# Designing a minibinder against a BrnT family toxin

The target is a BrnT family toxin from Synechococcales.

Target sequence: MLPLLPFEFEWDDNKCQRTLQDRGFDFGFASQAFSDPEAFRERDTRLEHGEDRVRLYGQIQKKFVVVFYIERQGRLRIISTRRANSREIQAHRQRRTNASDA

Starting binder: MSRRRRIERLREALREVHFPMIDRLFRRYRRKKKSKDGTVSYKRLPPDPRELRRFRRRYRRAVRKAERGMSPEDRRIFRRMFRRWLRRLFRL

Co-folded model of the target and the binder:
């Protein structure tokens, strides 16, 4: 999935620009989280949306982010992004620590 | 310094090399397109084999630079972590 295969991303431009204005980073920056070797994902299979939504928890340098996306016809549609809260940061650190203790 | 804290410090040092390298690669090989409905899409094309080899060499060089001044034990841990991450980047 990583750089040996093409990634295709898509998003609504108005929402991306609003996110940049409101939060100081945009979906383009947040997409780097897909290249975090220690990222983890939670899949939401609830029927209300019709498509599975996924939360990607990633760290880009010093910034921890959550990226909400769906897979759509071979593309990754980014729905929204935000900074991770303290519990989510701790979860990322715990998971990567457990993986390295093996 | 505890072992866990040491490993976290080395992990953060590797991240400081990793993400600028990824950003450079990502920016160089993307094409952006905007649809009439306001959807932006872009595609990161895989580099050709020559560009991938060049990127790997540059990445490895940056890691060797970052490990200067590290103790032999820290360097061993750092290199093992780097090899693990490199395998994840270039495997399906």
């Amino acid at each position: 999935m990583l750089p040996l295969l093409p990634f295709e991303f898509e998003w609504d431009d108005n929402k991306c620009q609003r996110t940049l204005q409101d939060r100081g980073f945009d979906f383009g920056f947040a997409s780097q989280a897909f290249s975090d070797p220690e990222a983890f994902r939670e899949r939401d299979t609830r029927l209300e949306h019709g498509e599975d939504r996924v939360r990607l928890y990633g760290q880009i340098q010093k910034k921890f982010v959550v990226v909400f996306y769906i897979e759509r016809q071979g593309r990754l549609r980014i729905i929204s992004t935000r900074r991770a809260n303290s519990r989510e940061i701790q979860a990322h650190r715990q998971r990567r620590t457990n993986a390295s203790d093996a | 310094m505890s072992r866990r804290r040491r490993i976290e410090r080395l992990r953060e040092a590797l991240r400081e090399v990793h993400f600028p390298m990824i950003d450079r690669l990502f920016r160089r090989y993307r094409r952006k397109k905007k649809s009439k409905d306001g959807t932006v899409s872009y595609k990161r094309l895989p580099p050709d084999p020559r560009e991938l080899r060049r990127f790997r060499r540059r990445y490895r060089r940056a890691v060797r630079k970052a490990e200067r001044g590290m103790s032999p034990e820290d360097r061993r841990i750092f290199r093992r972590m780097f090899r693990r991450w490199l395998r994840r980047l270039f495997r399906l």

All structures and outcomes here are computed rather than measured, with each effect judged from a predicted interface.

## Step 1

Q: What follows from swapping binder Arg11 to Val, Arg15 to Ile and Tyr42 to Leu? Both arginines, in helix 1, form salt bridges with target Glu38, while Tyr42 in strand 2 lies against target Phe9 and Trp11.

A: Predicted affinity falls sharply, so the start remains the working design. No reliable pose emerges, and lost charge pairing is only a possible cause.

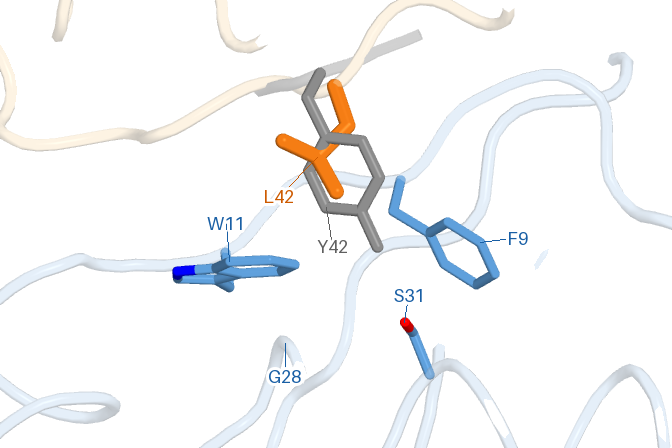
Tyr42 to Leu near target Phe9 and Trp11, with the old side chain gray, the new one orange and target residues blue. The close-ups each come from a single predicted structure, whose polar contacts are dashed; some don't hold up in repeat predictions, and the text doesn't count them.

## Step 2

Q: How do Arg15 to Leu, Ser41 to His and Arg44 to Phe fare? Arg15 contacts target Asp36, Glu38 and Gln59. In strand 2, Ser41 touches target Glu10, and Arg44 hydrogen-bonds to target Phe7 and Ser35.

A: The variant ranks lower and is dropped. Leu15 and His41 only graze the target, and Phe44 rests on target Leu5, probably too little to replace the lost polar bonds.

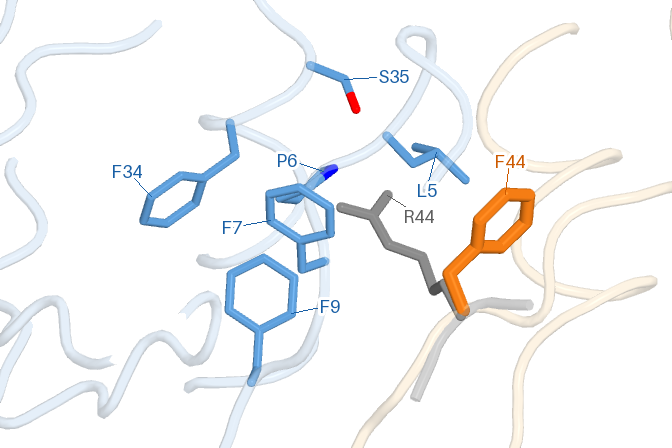
Arg44 to Phe near target Leu5, Phe7 and Ser35.

## Step 3

Q: What about Arg15 to Ile, Gly38 to Gln and Leu92 to Ile? Arg15 bridges two target acids, Gly38 in strand 2 pairs backbones with target Asp13, and the terminal Leu92 touches target Leu5.

A: They are predicted to be very damaging. Gln38 keeps the backbone bond, Ile92 loses contact, and Ile15 meets target Gln61 but cannot form salt bridges, a likely cost.

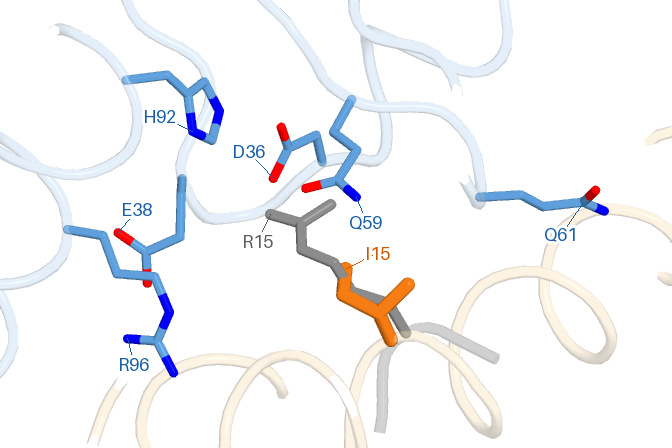
Arg15 to Ile near target Asp36, Glu38 and Gln61.

## Step 4

Q: Where do Arg15 to Lys, His18 to Ile and Arg88 to Val lead? Arg15 pairs with target Asp36 and Glu38. His18 in helix 1 and Arg88 in helix 3 hydrogen-bond to the target backbone at Ser35 and Pro37, respectively.

A: This design comes out far behind in the prediction. The pose shifts, both bonds to the backbone vanish, and Lys15 reaches target Glu38 but not Asp36. Lysine keeps the charge, but arginine's broader tip may span two acids better.

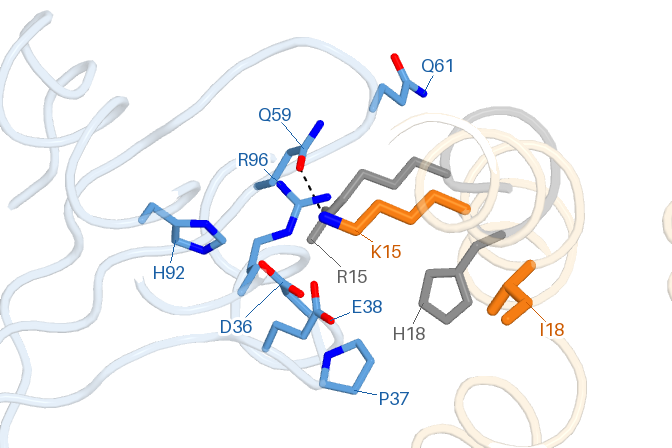
Arg15 to Lys and His18 to Ile near target Asp36, Pro37 and Glu38.

## Step 5

Q: What do Arg15 to Thr, Phe19 to Leu and Phe90 to Leu do? One turn from Arg15 and its salt bridges, Phe19 covers target Asp36, Gln59, Ile60 and Gln61. Phe90 in helix 3 has no lasting contact.

A: A much weaker binder is expected, and its placement is uncertain. Every variant replacing Arg15 has fallen behind, which suggests it matters, although it never changes alone.

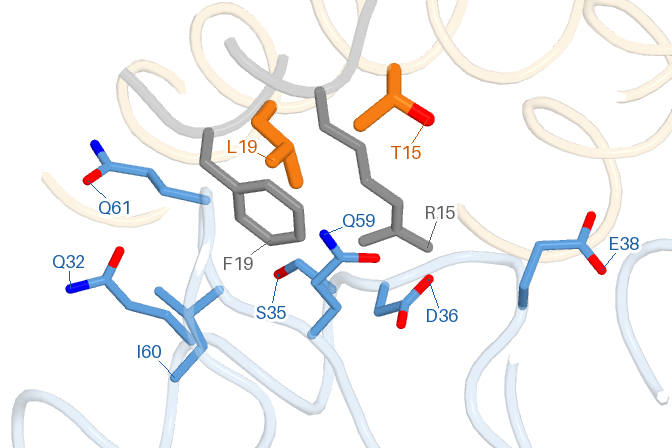
Phe19 to Leu and Arg15 to Thr near target Asp36, Gln59 and Ile60.

## Step 6

Q: What happens with Phe26 to Tyr, Arg30 to Tyr and Arg88 to Phe? Phe26 in helix 1 and Arg30 in strand 1 have no stable target partner, while Arg88 bonds to the backbone of target Pro37.

A: Predicted affinity rises, and all three swaps enter the working design. Tyr26 nestles against target Leu5, Phe9, Ser31 and Gln32, hydrogen-bonding to the Ser31 backbone. Tyr30 bonds to the backbone of target Leu5 and Phe7, and Phe88 covers target Ser35 through Pro37. Tyrosine plausibly suits this surface because its ring buries nonpolar groups while its hydroxyl satisfies exposed backbone, though the credit belongs to the trio.

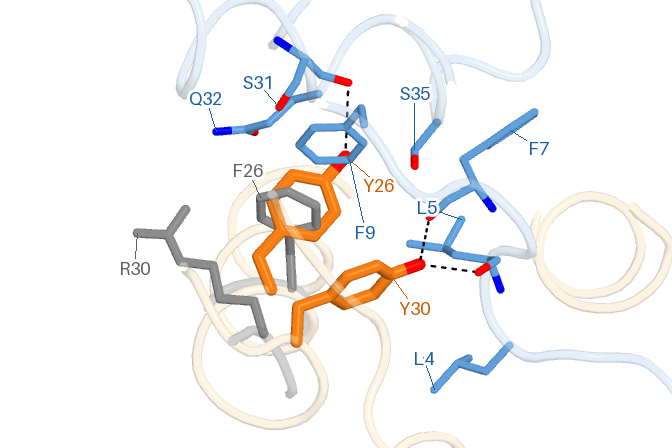
Phe26 to Tyr and Arg30 to Tyr near target Leu5, Phe7, Phe9 and Ser31.

## Step 7

Q: How does helix 1 respond to Arg4 to Leu, Leu25 to Arg and Tyr26 to Arg? Arg4 brushes target Thr97, Leu25 brushes target Leu5, and Tyr26 sits against target Leu5, Phe9 and Ser31.

A: The result ranks far lower, with no dependable pose. Placing two positive charges beside a largely nonpolar patch may be responsible.

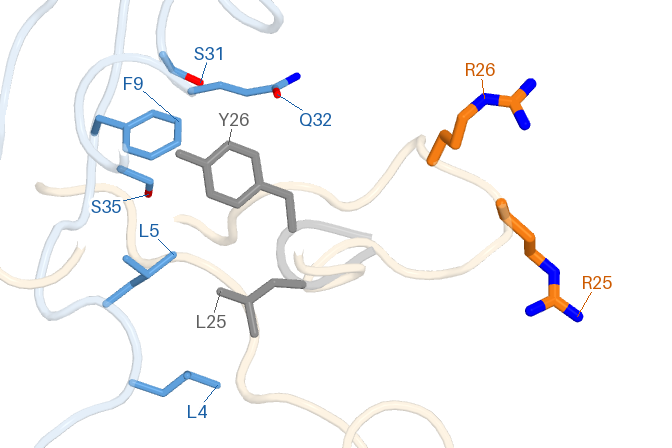
Tyr26 to Arg and Leu25 to Arg, laid onto the earlier pose, near target Leu5 and Phe9.

## Step 8

Q: What comes of Glu12 to Ala, Pro49 to Ala and Phe90 to Tyr? Glu12 in helix 1 bonds to target Gln59 and Arg96, Pro49 in helix 2 has no regular contact, and Phe90 touches target Leu2.

A: The set is predicted to be damaging. Ala12 makes no contact, and Tyr90 only skims target Leu2 through Leu4. Losing Glu12's salt bridge and hydrogen bond is a reasonable suspect.

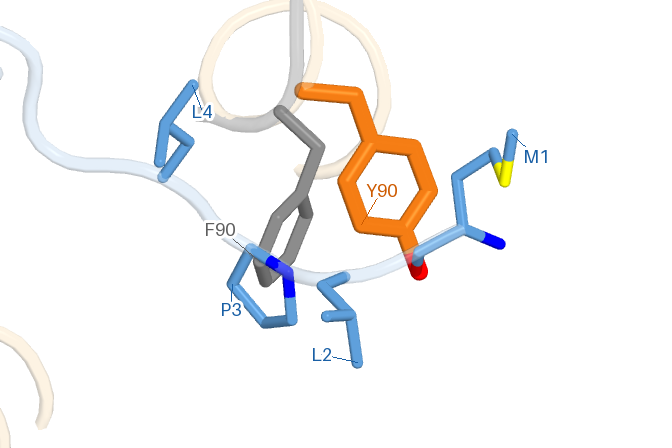
Phe90 to Tyr near target Leu2, Pro3 and Leu4.

## Step 9

Q: How do Tyr26 to Ile, Gly38 to Ile and Trp85 to Leu compare? Tyr26 and Gly38 bond to the target backbone at Ser31 and Asp13, respectively, and Trp85 in helix 3 covers target Pro37 and Glu38.

A: Predicted affinity falls steeply. Without a trustworthy pose the cause stays open, though two broad aromatic surfaces disappear at once.

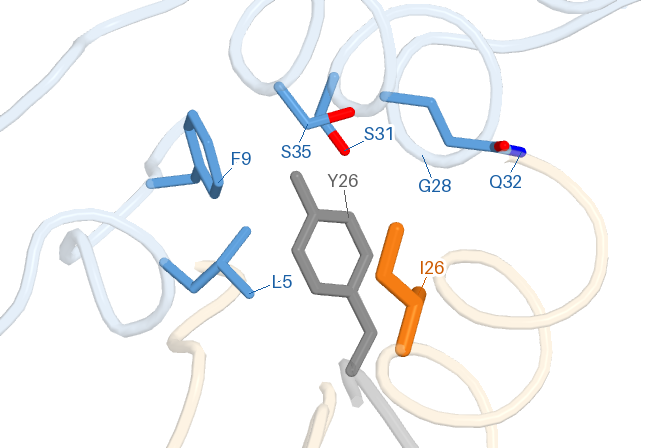
Tyr26 to Ile near target Phe9, Ser31 and Gln32.

## Step 10

Q: Do Glu16 to Asp and Leu92 to Met move the ranking? Glu16 in helix 1 grazes target Gln61 and Lys62, and Leu92 lies on target Pro6 and Phe7.

A: It holds about level, and the working design stays. Asp16 loses contact, while Met92 moves to target Pro3 and Leu4, apparently trading one nonpolar contact for another.

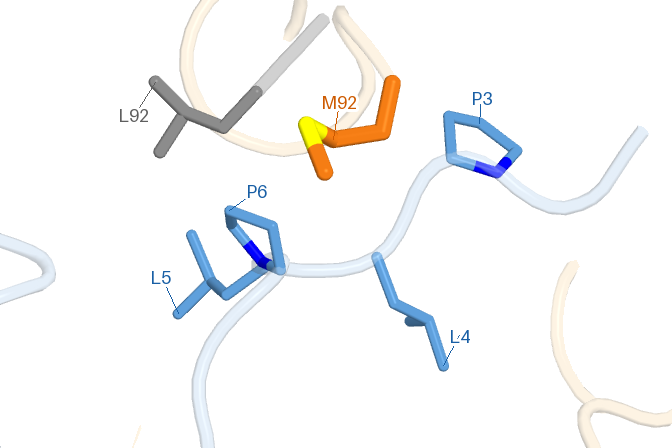
Leu92 to Met, with the old binder laid onto the new pose, near target Pro3, Leu4 and Pro6.

## Step 11

Q: What is the effect of Asp23 to Pro, Lys34 to Ala and Arg44 to Tyr? Asp23 in helix 1 skims target Gln32, Lys34 in strand 1 forms a salt bridge with target Asp13, and Arg44's backbone bonds to target Glu8.

A: The swaps are predicted to be tolerated, but are not kept. Pro23 settles against target Gln32, while Ala34 and Tyr44 lose contact. The salt bridge may be dispensable, or offset by new contacts from helix 1.

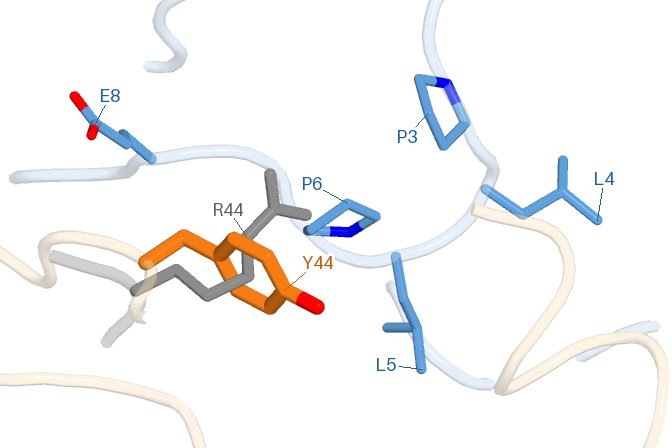
Arg44 to Tyr near target Leu5, Pro6 and Glu8.

## Step 12

Q: What about Ile22 to Phe, Asp23 to Ser and Leu89 to Ile? Ile22 in helix 1 fits against target Gln32 and Ser35. Asp23 lightly touches that glutamine, and Leu89 in helix 3 brushes target Pro3 through Leu5.

A: This variant is expected to bind far more weakly. Phe22 reaches target Leu4 and Leu5, Ile89 meets Leu4 too, and binder Tyr26 loses its hold on target Ser31. The bulkier Phe22 may disturb that tyrosine, one turn away.

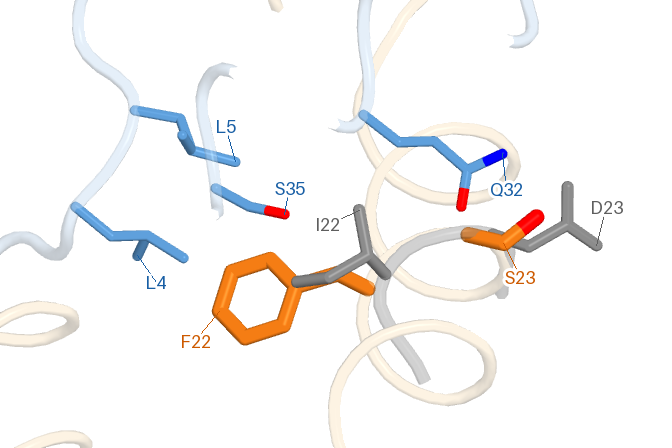
Ile22 to Phe and Asp23 to Ser near target Leu5, Gln32 and Ser35.

## Step 13

Q: Where do Phe19 to Ile, Tyr30 to His and Arg91 to Glu land? Phe19 spans target Gln32, Asp36 and Gln59 through Gln61, Tyr30 bonds to target Leu5 and Phe7, and Arg91 in the tail has no steady partner.

A: They land far behind in the prediction. Ile19 and His30 hardly reach the target, and Glu91 stays free. The smaller side chains probably cannot fill the space the larger rings occupied.

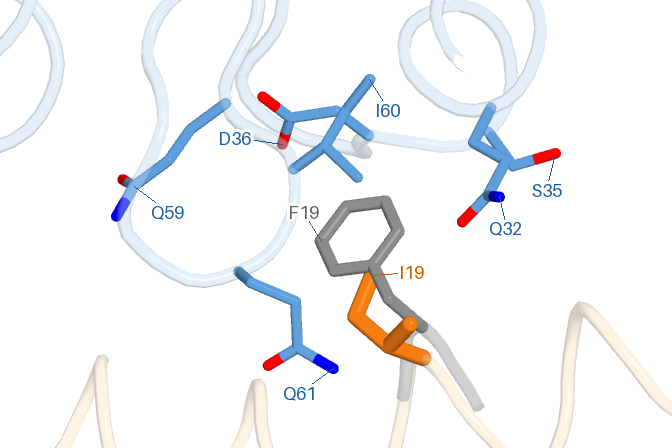
Phe19 to Ile near target Gln32, Ile60 and Gln61.

## Step 14

Q: What follows Arg11 to Leu, Tyr29 to Asp and Ser41 to Leu? Arg11 bonds to target Glu38 and Ser100, Tyr29 in helix 1 rests on target Leu4, and Ser41 grazes target Phe9 and Glu10.

A: The design ranks much lower. Its pose shifts, Leu11 and Asp29 lose contact, and Leu41 meets target Arg75. Other helix 1 bonds also break, suggesting that the old residues help seat this helix.

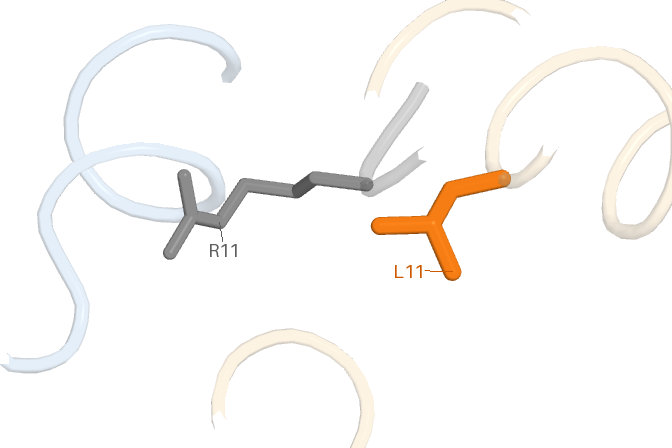
Arg11 to Leu, with the old binder laid onto the new pose and no target residue close enough to draw.

## Step 15

Q: How do Glu12 to Tyr and Arg91 to Ile fare? Glu12 pairs with target Arg96 and hydrogen-bonds to target Gln59, while Arg91 is unengaged.

A: A large fall in affinity is predicted. Tyr12 lies against target Lys62 instead, and Ile91 just reaches target Leu2. Together with step 8, this points toward a preference for an acid at binder position 12.

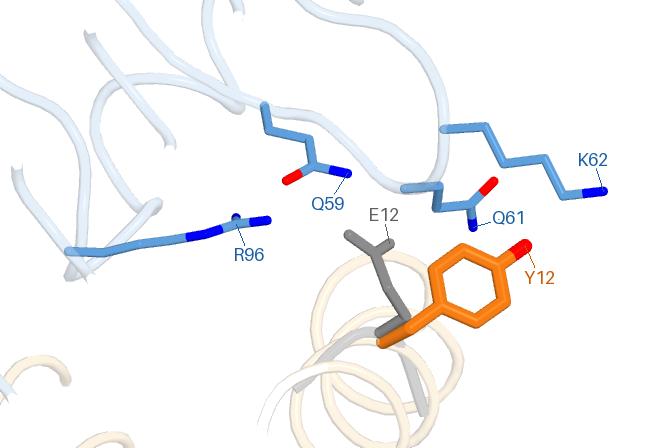
Glu12 to Tyr near target Gln59, Lys62 and Arg96.

## Step 16

Q: What do Ile22 to Val and Lys43 to Asp do? Ile22 touches target Gln32 and Ser35, and Lys43 in strand 2 sits near target Arg75.

A: The pair comes out ahead in the prediction and joins the working design. Val22 keeps both contacts, and Asp43 forms a salt bridge with target Arg75, despite lying near target Glu8. Turning repulsion into attraction is a likely reason, but valine may contribute, as neighbouring Tyr26 gains a hydrogen bond to target Ser35.

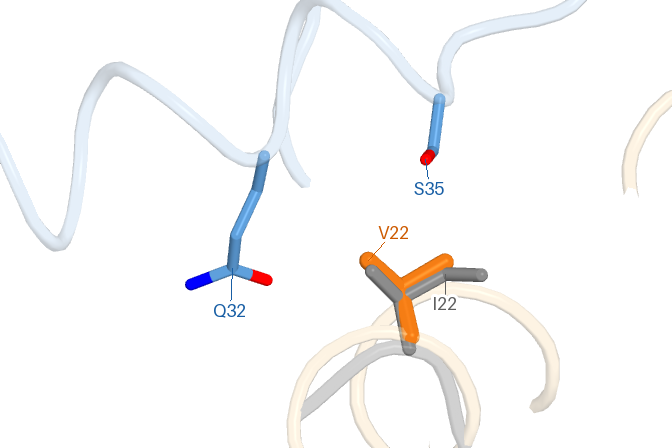
Ile22 to Val near target Gln32 and Ser35.

## Step 17

Q: What happens with Ile7 to Val and Leu52 to Ala? Ile7 in helix 1 skims target Ser100, and Leu52 in helix 2 has no persistent contact.

A: Predicted affinity is essentially unchanged, and neither swap is kept. Neither new residue engages the target, so there was probably little to lose.

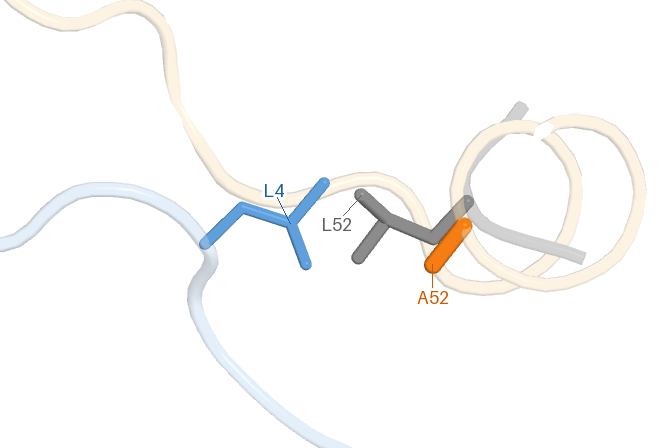
Leu52 to Ala near target Leu4.

## Step 18

Q: How do Tyr42 to Leu, Arg44 to Phe and Trp85 to Phe compare? Tyr42 lies on target Phe9 and Trp11, Arg44 on target Leu5 and Glu8, and Trp85 on target Pro37 and Glu38.

A: The variant ranks about the same and is set aside. Leu42 and Phe85 preserve the old contacts, and Phe44 rests on target Pro6 and Glu8. Leu42 and Phe44 thus seem acceptable here, hinting that their companion swaps drove the losses in steps 1 and 2.

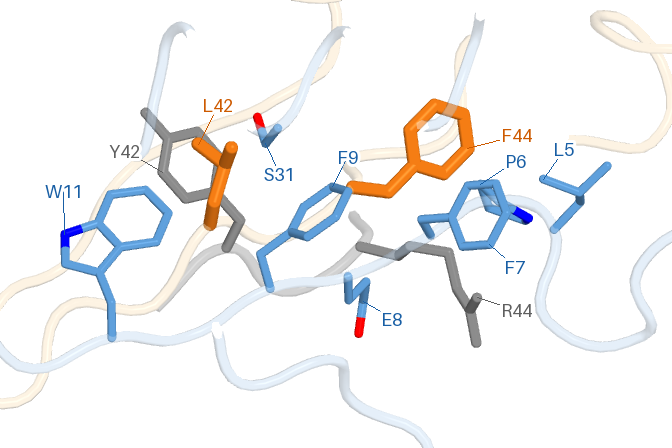
Arg44 to Phe and Tyr42 to Leu near target Pro6, Glu8, Phe9 and Trp11.

## Step 19

Q: What comes of Arg91 to Glu and Leu92 to Met? These tail residues brush target Leu4 and rest on target Pro6, respectively.

A: The pair is predicted to be tolerated, without displacing the working design. Glu91 meets target Pro3 and Met92 loses contact, suggesting that the tail contributes little.

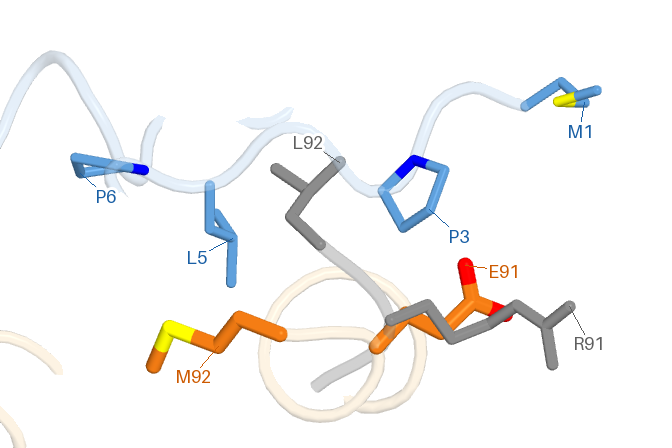
Leu92 to Met and Arg91 to Glu near target Pro3 and Pro6.

## The final design and what the target wants

The best design comes from step 16 and ranks far higher than the start. It carries Ile22 to Val, Phe26 to Tyr, Arg30 to Tyr, Lys43 to Asp and Arg88 to Phe.

Final binder: MSRRRRIERLREALREVHFPMVDRLYRRYYRKKKSKDGTVSYDRLPPDPRELRRFRRRYRRAVRKAERGMSPEDRRIFRRMFRRWLRFLFRL

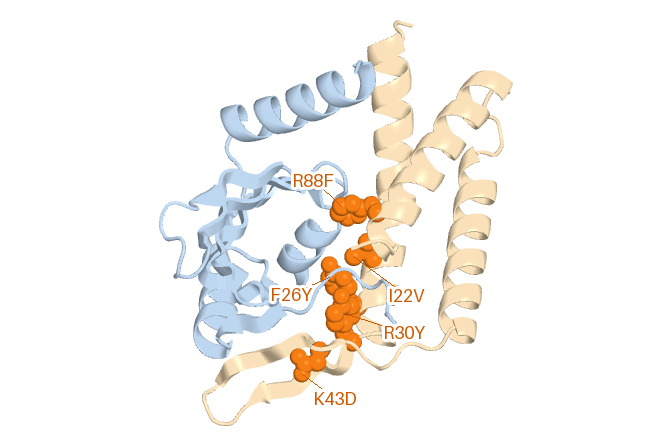
The final complex, with the target pale blue, the binder pale orange and side chains that differ from the start as orange spheres.

Because swaps always come in groups, preferences at single positions are inferences. Along binder helix 1, the predictions favor matched charges: Arg11 and Arg15 facing the target's Asp36 and Glu38 patch, and Glu12 facing target Arg96. Strand 2 pairs backbones with the target through binder positions 38, 40 and 42, with an acid favored at 43 opposite target Arg75.

The predictions also favor aromatic rings: Phe19 over target Gln59 through Gln61, Phe88 beside target Pro37, and Tyr26 and Tyr30 where target Leu5, Phe7, Phe9 and Ser31 offer both nonpolar surface and backbone to bond with. Binder position 22 suits a compact nonpolar residue, while 34, 44 and the tail appear permissive. The changes to avoid are removing the charges at 11, 12 and 15, replacing the rings at 19, 26 and 30 with smaller or charged side chains, and crowding position 22.